The target is a PqqD family peptide chaperone of the HPr-rel-A system, from Oxalobacteraceae, possibly one domain of a larger protein.

Target sequence: MSKPMIWHIISPLSLHMRVWGNEAVAYDALSGNTHLLSLAAAQVLAKIREAPAHAASLAQVLTDLAPGESIDESHAKLEAILAELAGIFLITPAAP

The binder is a 119-residue nanobody, numbered sequentially along its chain rather than by an antibody scheme.

Starting design: QVQLVESGGGLVQAGGSLRLSCAASGYTSGINAMGWYRQAPGKERELVAGIKFSDDMTYYADSVKGRFTISRDNAKNTVYLQMNSLKPEDTAVYYCAALYYSYGVKYYWGQGTQVTVSS

The two are predicted to dock like this:
Amino acid sequence: MSKPMIWHIISPLSLHMRVWGNEAVAYDALSGNTHLLSLAAAQVLAKIREAPAHAASLAQVLTDLAPGESIDESHAKLEAILAELAGIFLITPAAP
Amino acid sequence: QVQLVESGGGLVQAGGSLRLSCAASGYTSGINAMGWYRQAPGKERELVAGIKFSDDMTYYADSVKGRFTISRDNAKNTVYLQMNSLKPEDTAVYYCAALYYSYGVKYYWGQGTQVTVSS
Repeated sequence: MSKPMIWHIISPLSLHMRVWGNEAVAYDALSGNTHLLSLAAAQVLAKIREAPAHAASLAQVLTDLAPGESIDESHAKLEAILAELAGIFLITPAAP
Repeated sequence: QVQLVESGGGLVQAGGSLRLSCAASGYTSGINAMGWYRQAPGKERELVAGIKFSDDMTYYADSVKGRFTISRDNAKNTVYLQMNSLKPEDTAVYYCAALYYSYGVKYYWGQGTQVTVSS
């Protein structure tokens, strides 16, 4: 069984975030790219910025935002958020 | 599954150039992004350059920006890393990675190719 992935911010000193209502903007000073994120995605990104994190602790962030959601709904939402953030090069897993 | 094979590493003098290649085979149609990571002895693996397949958006680490260029060929199953103005601190094992989203976030890794830059 492979080890659980631990997610890291790719460039922590270059990442800047600003939240308005239910949306957020992430700016990566290295790339110069600006990304519009949902509040949920921004909260996940902020949690990873505090410390490298496993998916289990990140799922708790989503549970806290929407306590009426099932655990399966929270995990599915988390997978979509991680895919988004990794695909725009804001987060990466630790080496195996 | 996907197999990733890196090539193009070797020994080069400071100021020199190398071109790394990563050929993907097997289940390649689901690849969403590819990237080059490197790991020097005693250091953590770091992302050096990446390319998103949907729009060719690129990423470069600050330490290589302006010196390294990631690209894809017409087949879209091979990515390259052109490494110019190499420095001794670029010495590392370079790994190709492929990122998939279809059934959760998955990373697949090559076995790595050694790049050594002599002073």

The site includes a target helix bearing E79, A83 and A86, strand residues such as W7, T92 and P93, and loop residues such as I10, L30 and F89. All structures and binding effects here are computed predictions, not experimental findings. Each step edits the baseline, the best design so far, and edits always refer to binder residues.

Step 1. What does G50K + V105I, in CDR2 and CDR3, do?

Result: Predicted binding is greatly reduced, and no reliable pose emerges. In the baseline, G50 grazes target F89, while V105 nestles against target W7, L82 and A83. Both replacements are larger, so crowding is plausible, but neither edit can be singled out.

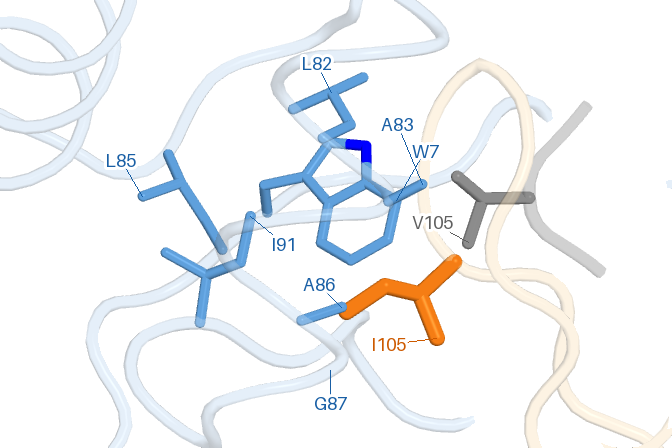
V105I laid onto the earlier pose near target W7, L82 and A83, with the old side chain gray, the new one orange and target residues blue. In every panel, a dashed line is a polar contact in that particular model; the text goes by what most predictions agree on, which may be fewer bonds.

Step 2. How does Y101D in CDR3 fare?

Result: The modelled interface improves, and Y101D enters the baseline. The small, acidic aspartate touches target A83 just as the tyrosine did, while binder K52 gains contact with target I88. That neighboring adjustment may contribute, but the contacts give no clear reason to prefer a charge here.

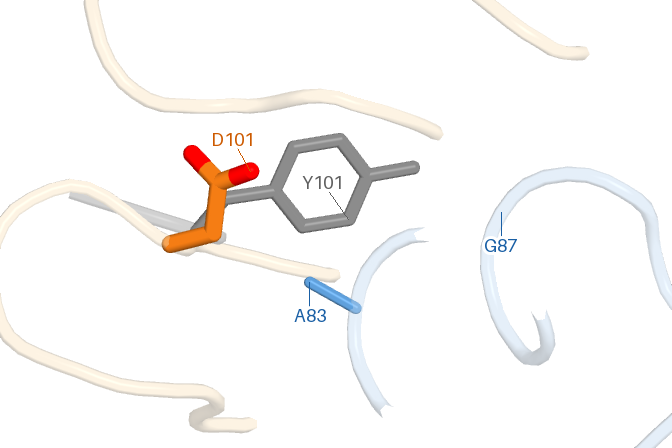
Y101D beside target A83 and G87.

Step 3. What follows from A33G + G50A, in CDR1 and CDR2?

Result: The pair is expected to hurt badly, leaving no dependable pose. Binder A33 rests on target F89, and G50 lies at the edge of the same residue. Removing one methyl group and adding another may spoil the fit around that ring, though their separate effects are unknown.

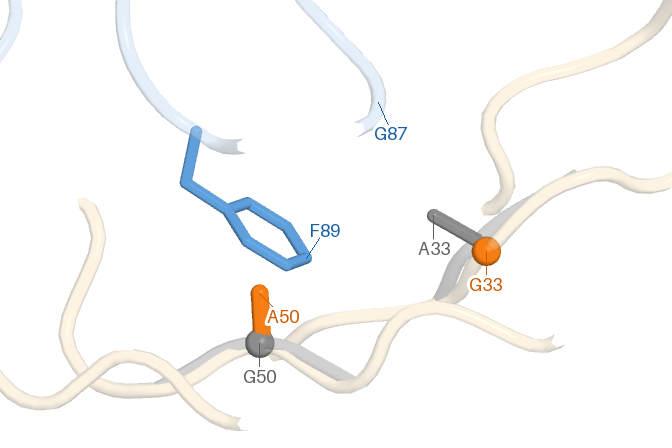
A33G + G50A laid onto the earlier pose, with target G87 and F89.

Step 4. What about M57L in CDR2?

Result: Predicted binding is essentially unchanged, so the baseline keeps methionine. Its long, flexible side chain reaches target N33, H35, I88 and F89, whereas the shorter leucine retains only F89. The extra reach apparently matters little.

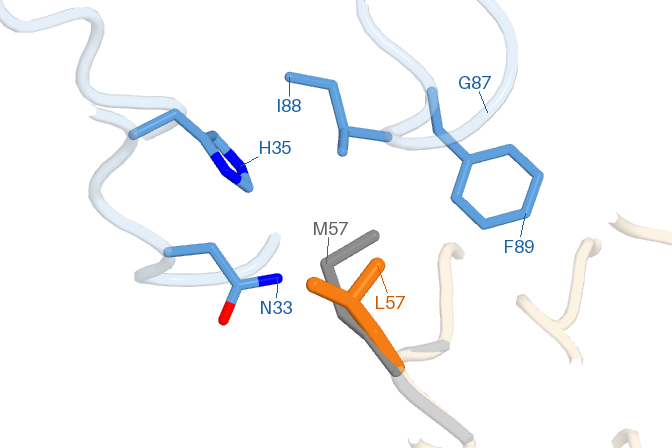
M57L among target N33, H35, I88 and F89.

Step 5. How does the interface respond to Y107M in CDR3?

Result: The modelled interface deteriorates. The tyrosine lies against target W7 and P93, but methionine keeps only P93. A broad aromatic ring probably spans the tryptophan and proline better than a slender chain can.

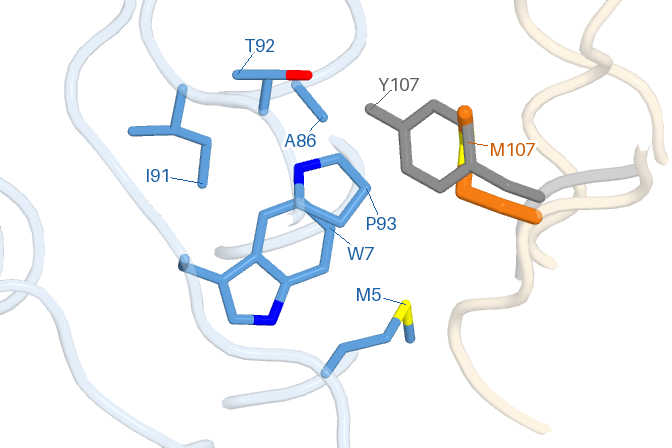
Y107M near target W7 and P93.

Step 6. What happens with G104T in CDR3?

Result: This edit is predicted to boost binding and is carried forward. Glycine only brushes target E79, whereas threonine settles against it. Binder V105 also gains packing with E79, although D101 loses its hold on target A83. The branched side chain may both fill space beside the helix and steady the loop.

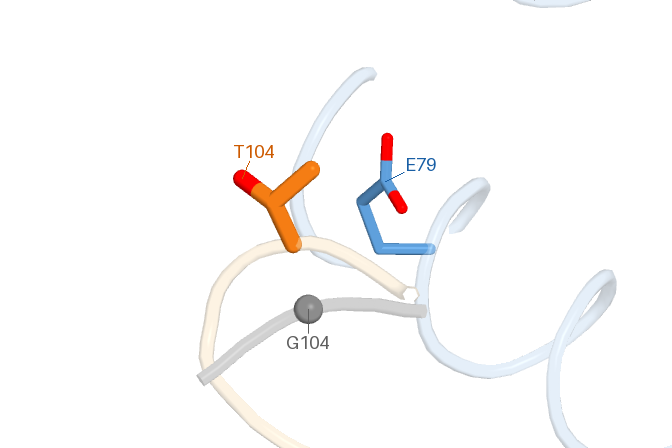
G104T beside target E79.

Step 7. What is the effect of Y59I in CDR2?

Result: Predicted binding is reduced. Tyrosine covers target I10 and F89, while isoleucine keeps F89 and trades I10 for S31. Binder V105 also loses its packing against target E79. Exchanging a hydrophobic partner for a small polar one is probably a poor bargain.

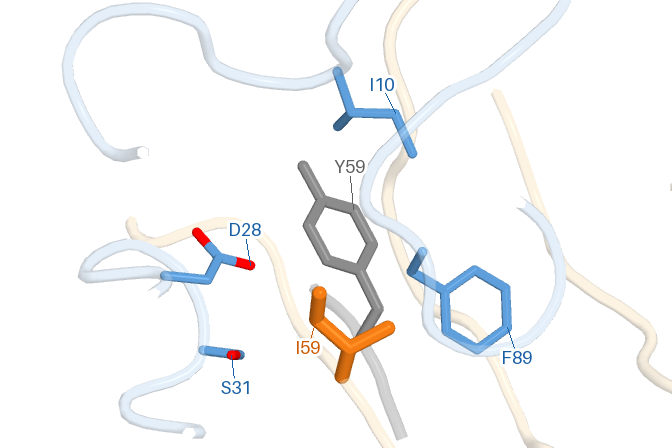
Y59I among target I10, S31 and F89.

Step 8. Where does G50Y + Y107D, in CDR2 and CDR3, lead?

Result: It is expected to hurt severely, and the binder finds no convincing placement. A large ring replaces the glycine beside target F89, while a short acid replaces the tyrosine lying on target M5, W7 and P93. Either crowding or lost hydrophobic contact could be responsible.

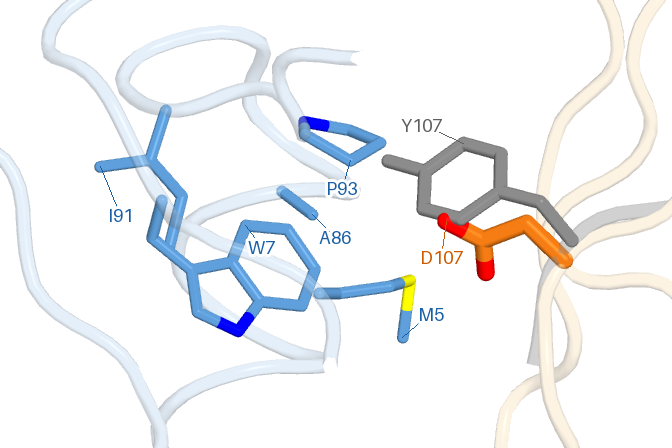
Y107D laid onto the earlier pose, near target M5, W7 and P93.

Step 9. How does Y59W + Y107L, in CDR2 and CDR3, compare?

Result: The modelled interface deteriorates sharply, with no trustworthy pose. Tryptophan may be too wide for the spot by target I10 and F89, and leucine may cover too little of target M5, W7 and P93. Keeping both positions hydrophobic is apparently not enough.

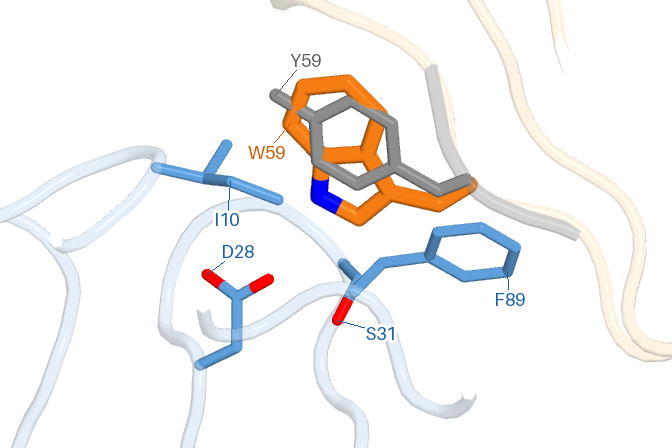
Y59W laid onto the earlier pose, near target I10 and F89.

Step 10. What does M57L + D101Y, in CDR2 and CDR3, bring?

Result: Predicted binding is improved, and both edits join the baseline. Leucine keeps methionine's contact with target I88 but gives up F89. Where aspartate only skimmed target A83, the restored tyrosine lies along E79, A80 and A83.

That wider coverage is a plausible explanation, especially as M57L was neutral earlier, but neither edit is tested alone on this baseline. The tyrosine now has T104 nearby, which may explain why undoing step 2 can be part of a gain.

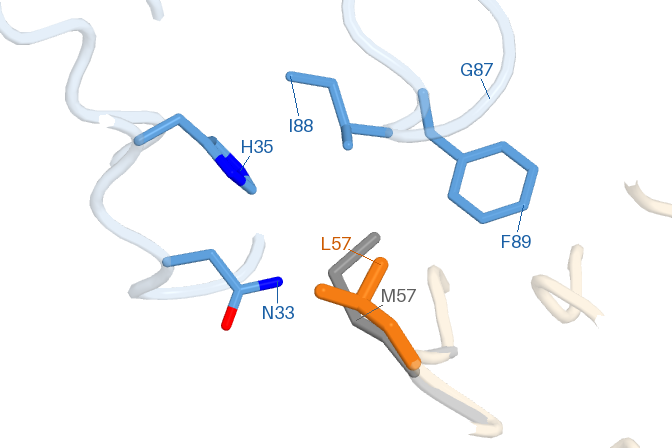
M57L near target I88 and F89.

Step 11. What comes of V105R in CDR3?

Result: The edit is predicted to diminish binding greatly, and no credible pose remains. Valine sits among target W7, E79, L82 and A83, with its backbone hydrogen-bonded to E79. Although arginine could in principle pair with that glutamate, it is probably too long and too polar for this largely hydrophobic recess.

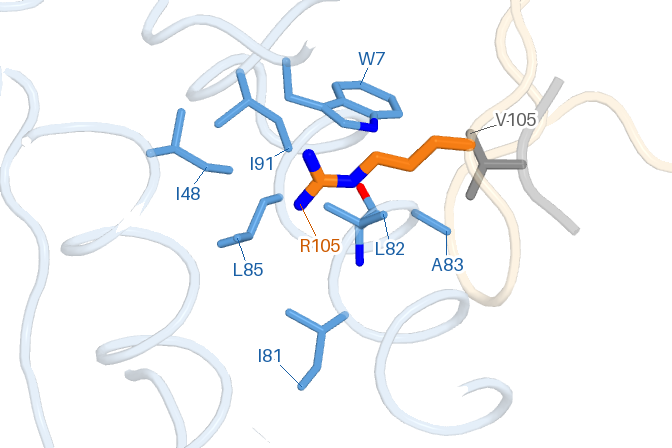
V105R laid onto the earlier pose, among target W7, L82 and A83.

Step 12. What about K52L + Y107R, in CDR2 and CDR3?

Result: Predicted binding falls steeply, and the binder's placement becomes uncertain. K52 has only glancing contact with target G87, I88 and F89, whereas Y107 lies against W7 and P93. Losing that ring fits the trend from step 5, but removing the lysine may matter too.

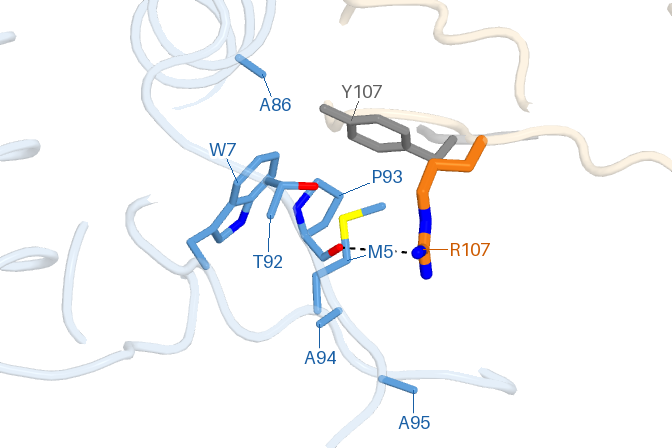
Y107R near target W7 and P93.

Step 13. How does L57V + Y107L, in CDR2 and CDR3, turn out?

Result: The modelled interface deteriorates markedly. Valine loses leucine's contact with target I88 and finds no lasting partner, while L107 keeps target P93 but not W7. Binder Y59 also slips off target I10, and a new hydrogen bond from binder K65 to the backbone of target S31 does not compensate. Both replacements may simply be too short.

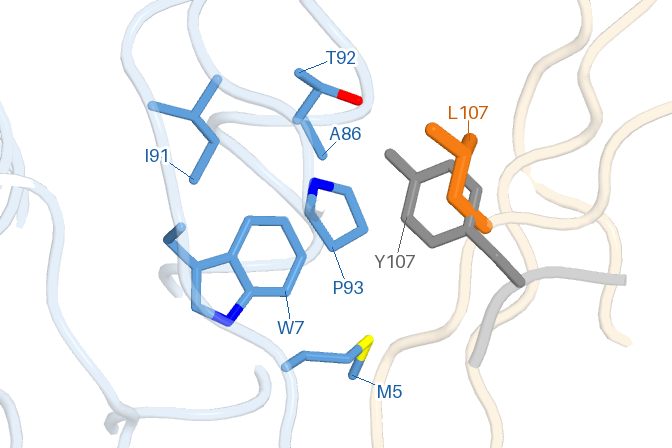
Y107L near target W7 and P93.

Step 14. What does I51A in CDR2 do?

Result: Predicted binding stays about level, and the baseline retains isoleucine. Both residues make only marginal contact with target F89, so this side chain seems to contribute little to the interface.

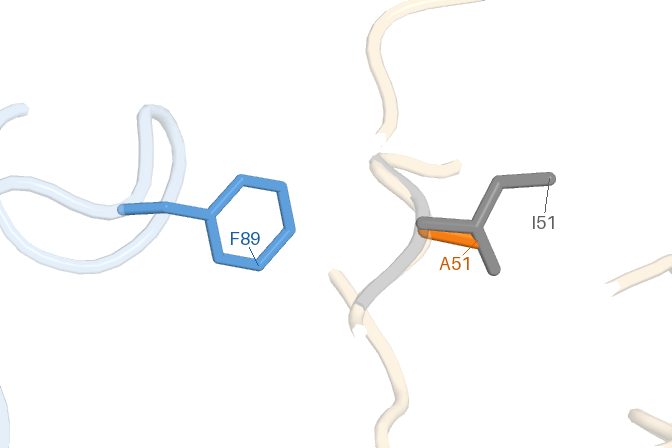
I51A near target F89.

Step 15. What follows from T104A in CDR3?

Result: It is expected to hurt substantially. Alanine only grazes target E79, where threonine made firm contact. Binder Y101 also loses target E79 and A80, and binder A33 loses target F89. Together with step 6, this suggests that threonine both touches the helix and helps position other binder residues.

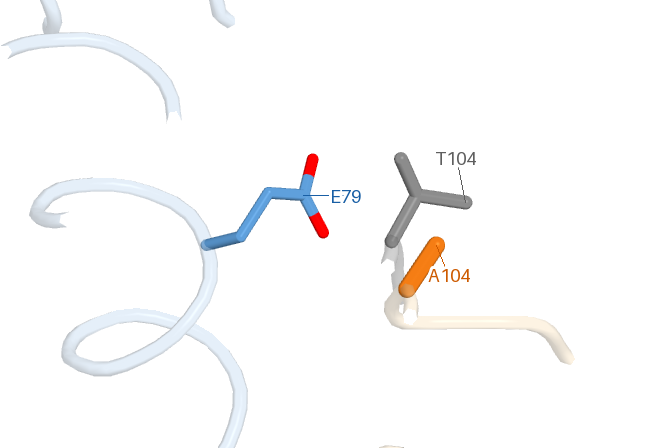
T104A beside target E79.

Step 16. What happens with Y59I + Y107G, in CDR2 and CDR3?

Result: Predicted binding is much reduced, and the nanobody adopts a different pose. Position 59 leaves target I10 and F89 for W20, while position 107 leaves W7 and P93 and only brushes T34. Removing both rings probably leaves too little to hold the original orientation.

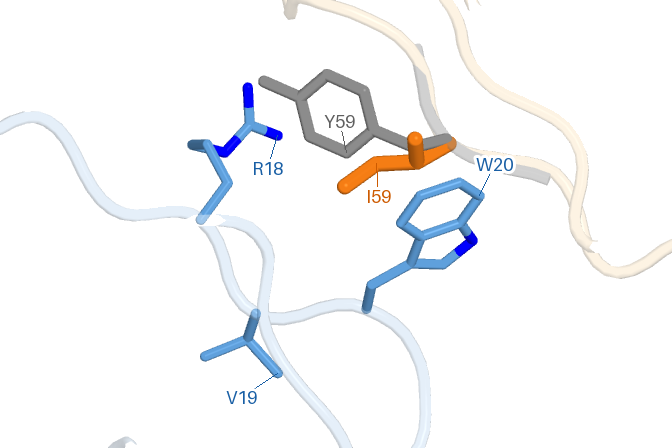
Y59I with target R18, V19 and W20, the old binder laid onto the new pose.

Step 17. How does L99V in CDR3 fare?

Result: This edit is predicted to diminish binding strongly, with no well-defined pose. Leucine rests on target A86. Valine is shorter and branches nearer the backbone, so it may fail to reach that small side chain or may disturb the loop.

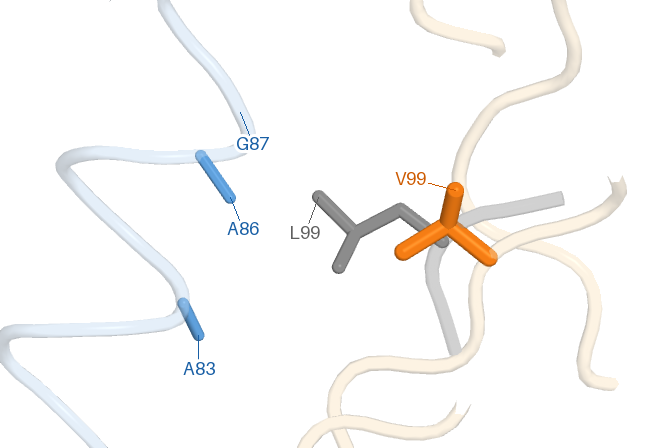
L99V near target A83, A86 and G87.

The best design overall comes from step 10 and differs from the start by M57L + G104T. Its predicted binding is much improved over the start, and its interface is modelled with confidence.

Final design: QVQLVESGGGLVQAGGSLRLSCAASGYTSGINAMGWYRQAPGKERELVAGIKFSDDLTYYADSVKGRFTISRDNAKNTVYLQMNSLKPEDTAVYYCAALYYSYTVKYYWGQGTQVTVSS

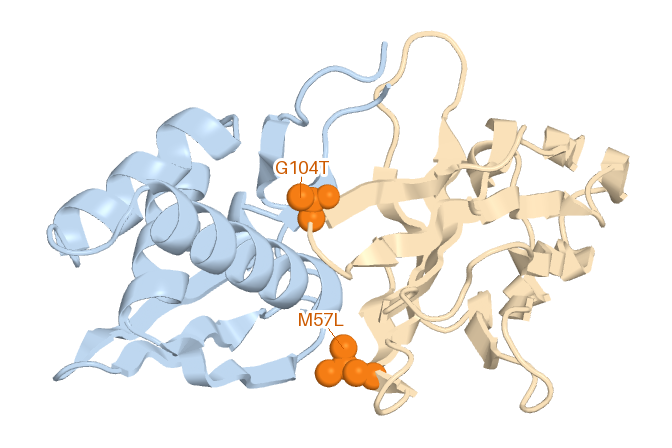
The whole final complex, with the target pale blue, the binder pale orange and side chains that differ from the start as orange spheres.

For this target, the predictions favor a closely fitted, mostly hydrophobic CDR3 along the helix. That means leucine at binder 99 against target A86, threonine at 104 against E79, and a compact valine at 105 between W7 and the helix. With T104 present, the best design has tyrosine at 101, lying along target E79, A80 and A83.

They also favor tyrosine at binder 59, across target I10 and F89, and at 107, across W7 and P93. Binder 57 accepts methionine or leucine, and 51 tolerates alanine. Binder A33 rests on target F89. The framework adds modelled hydrogen bonds from Y37 to target T92, R45 to the backbone of P93 and A94, and K65 to the backbone of L30, though no edit tests these.

The predictions argue against replacing Y59 or Y107, shortening L99 or T104, and putting a long, charged side chain at 105. They also suggest keeping glycine at 50, with less certainty, because every enlargement there comes paired with another edit.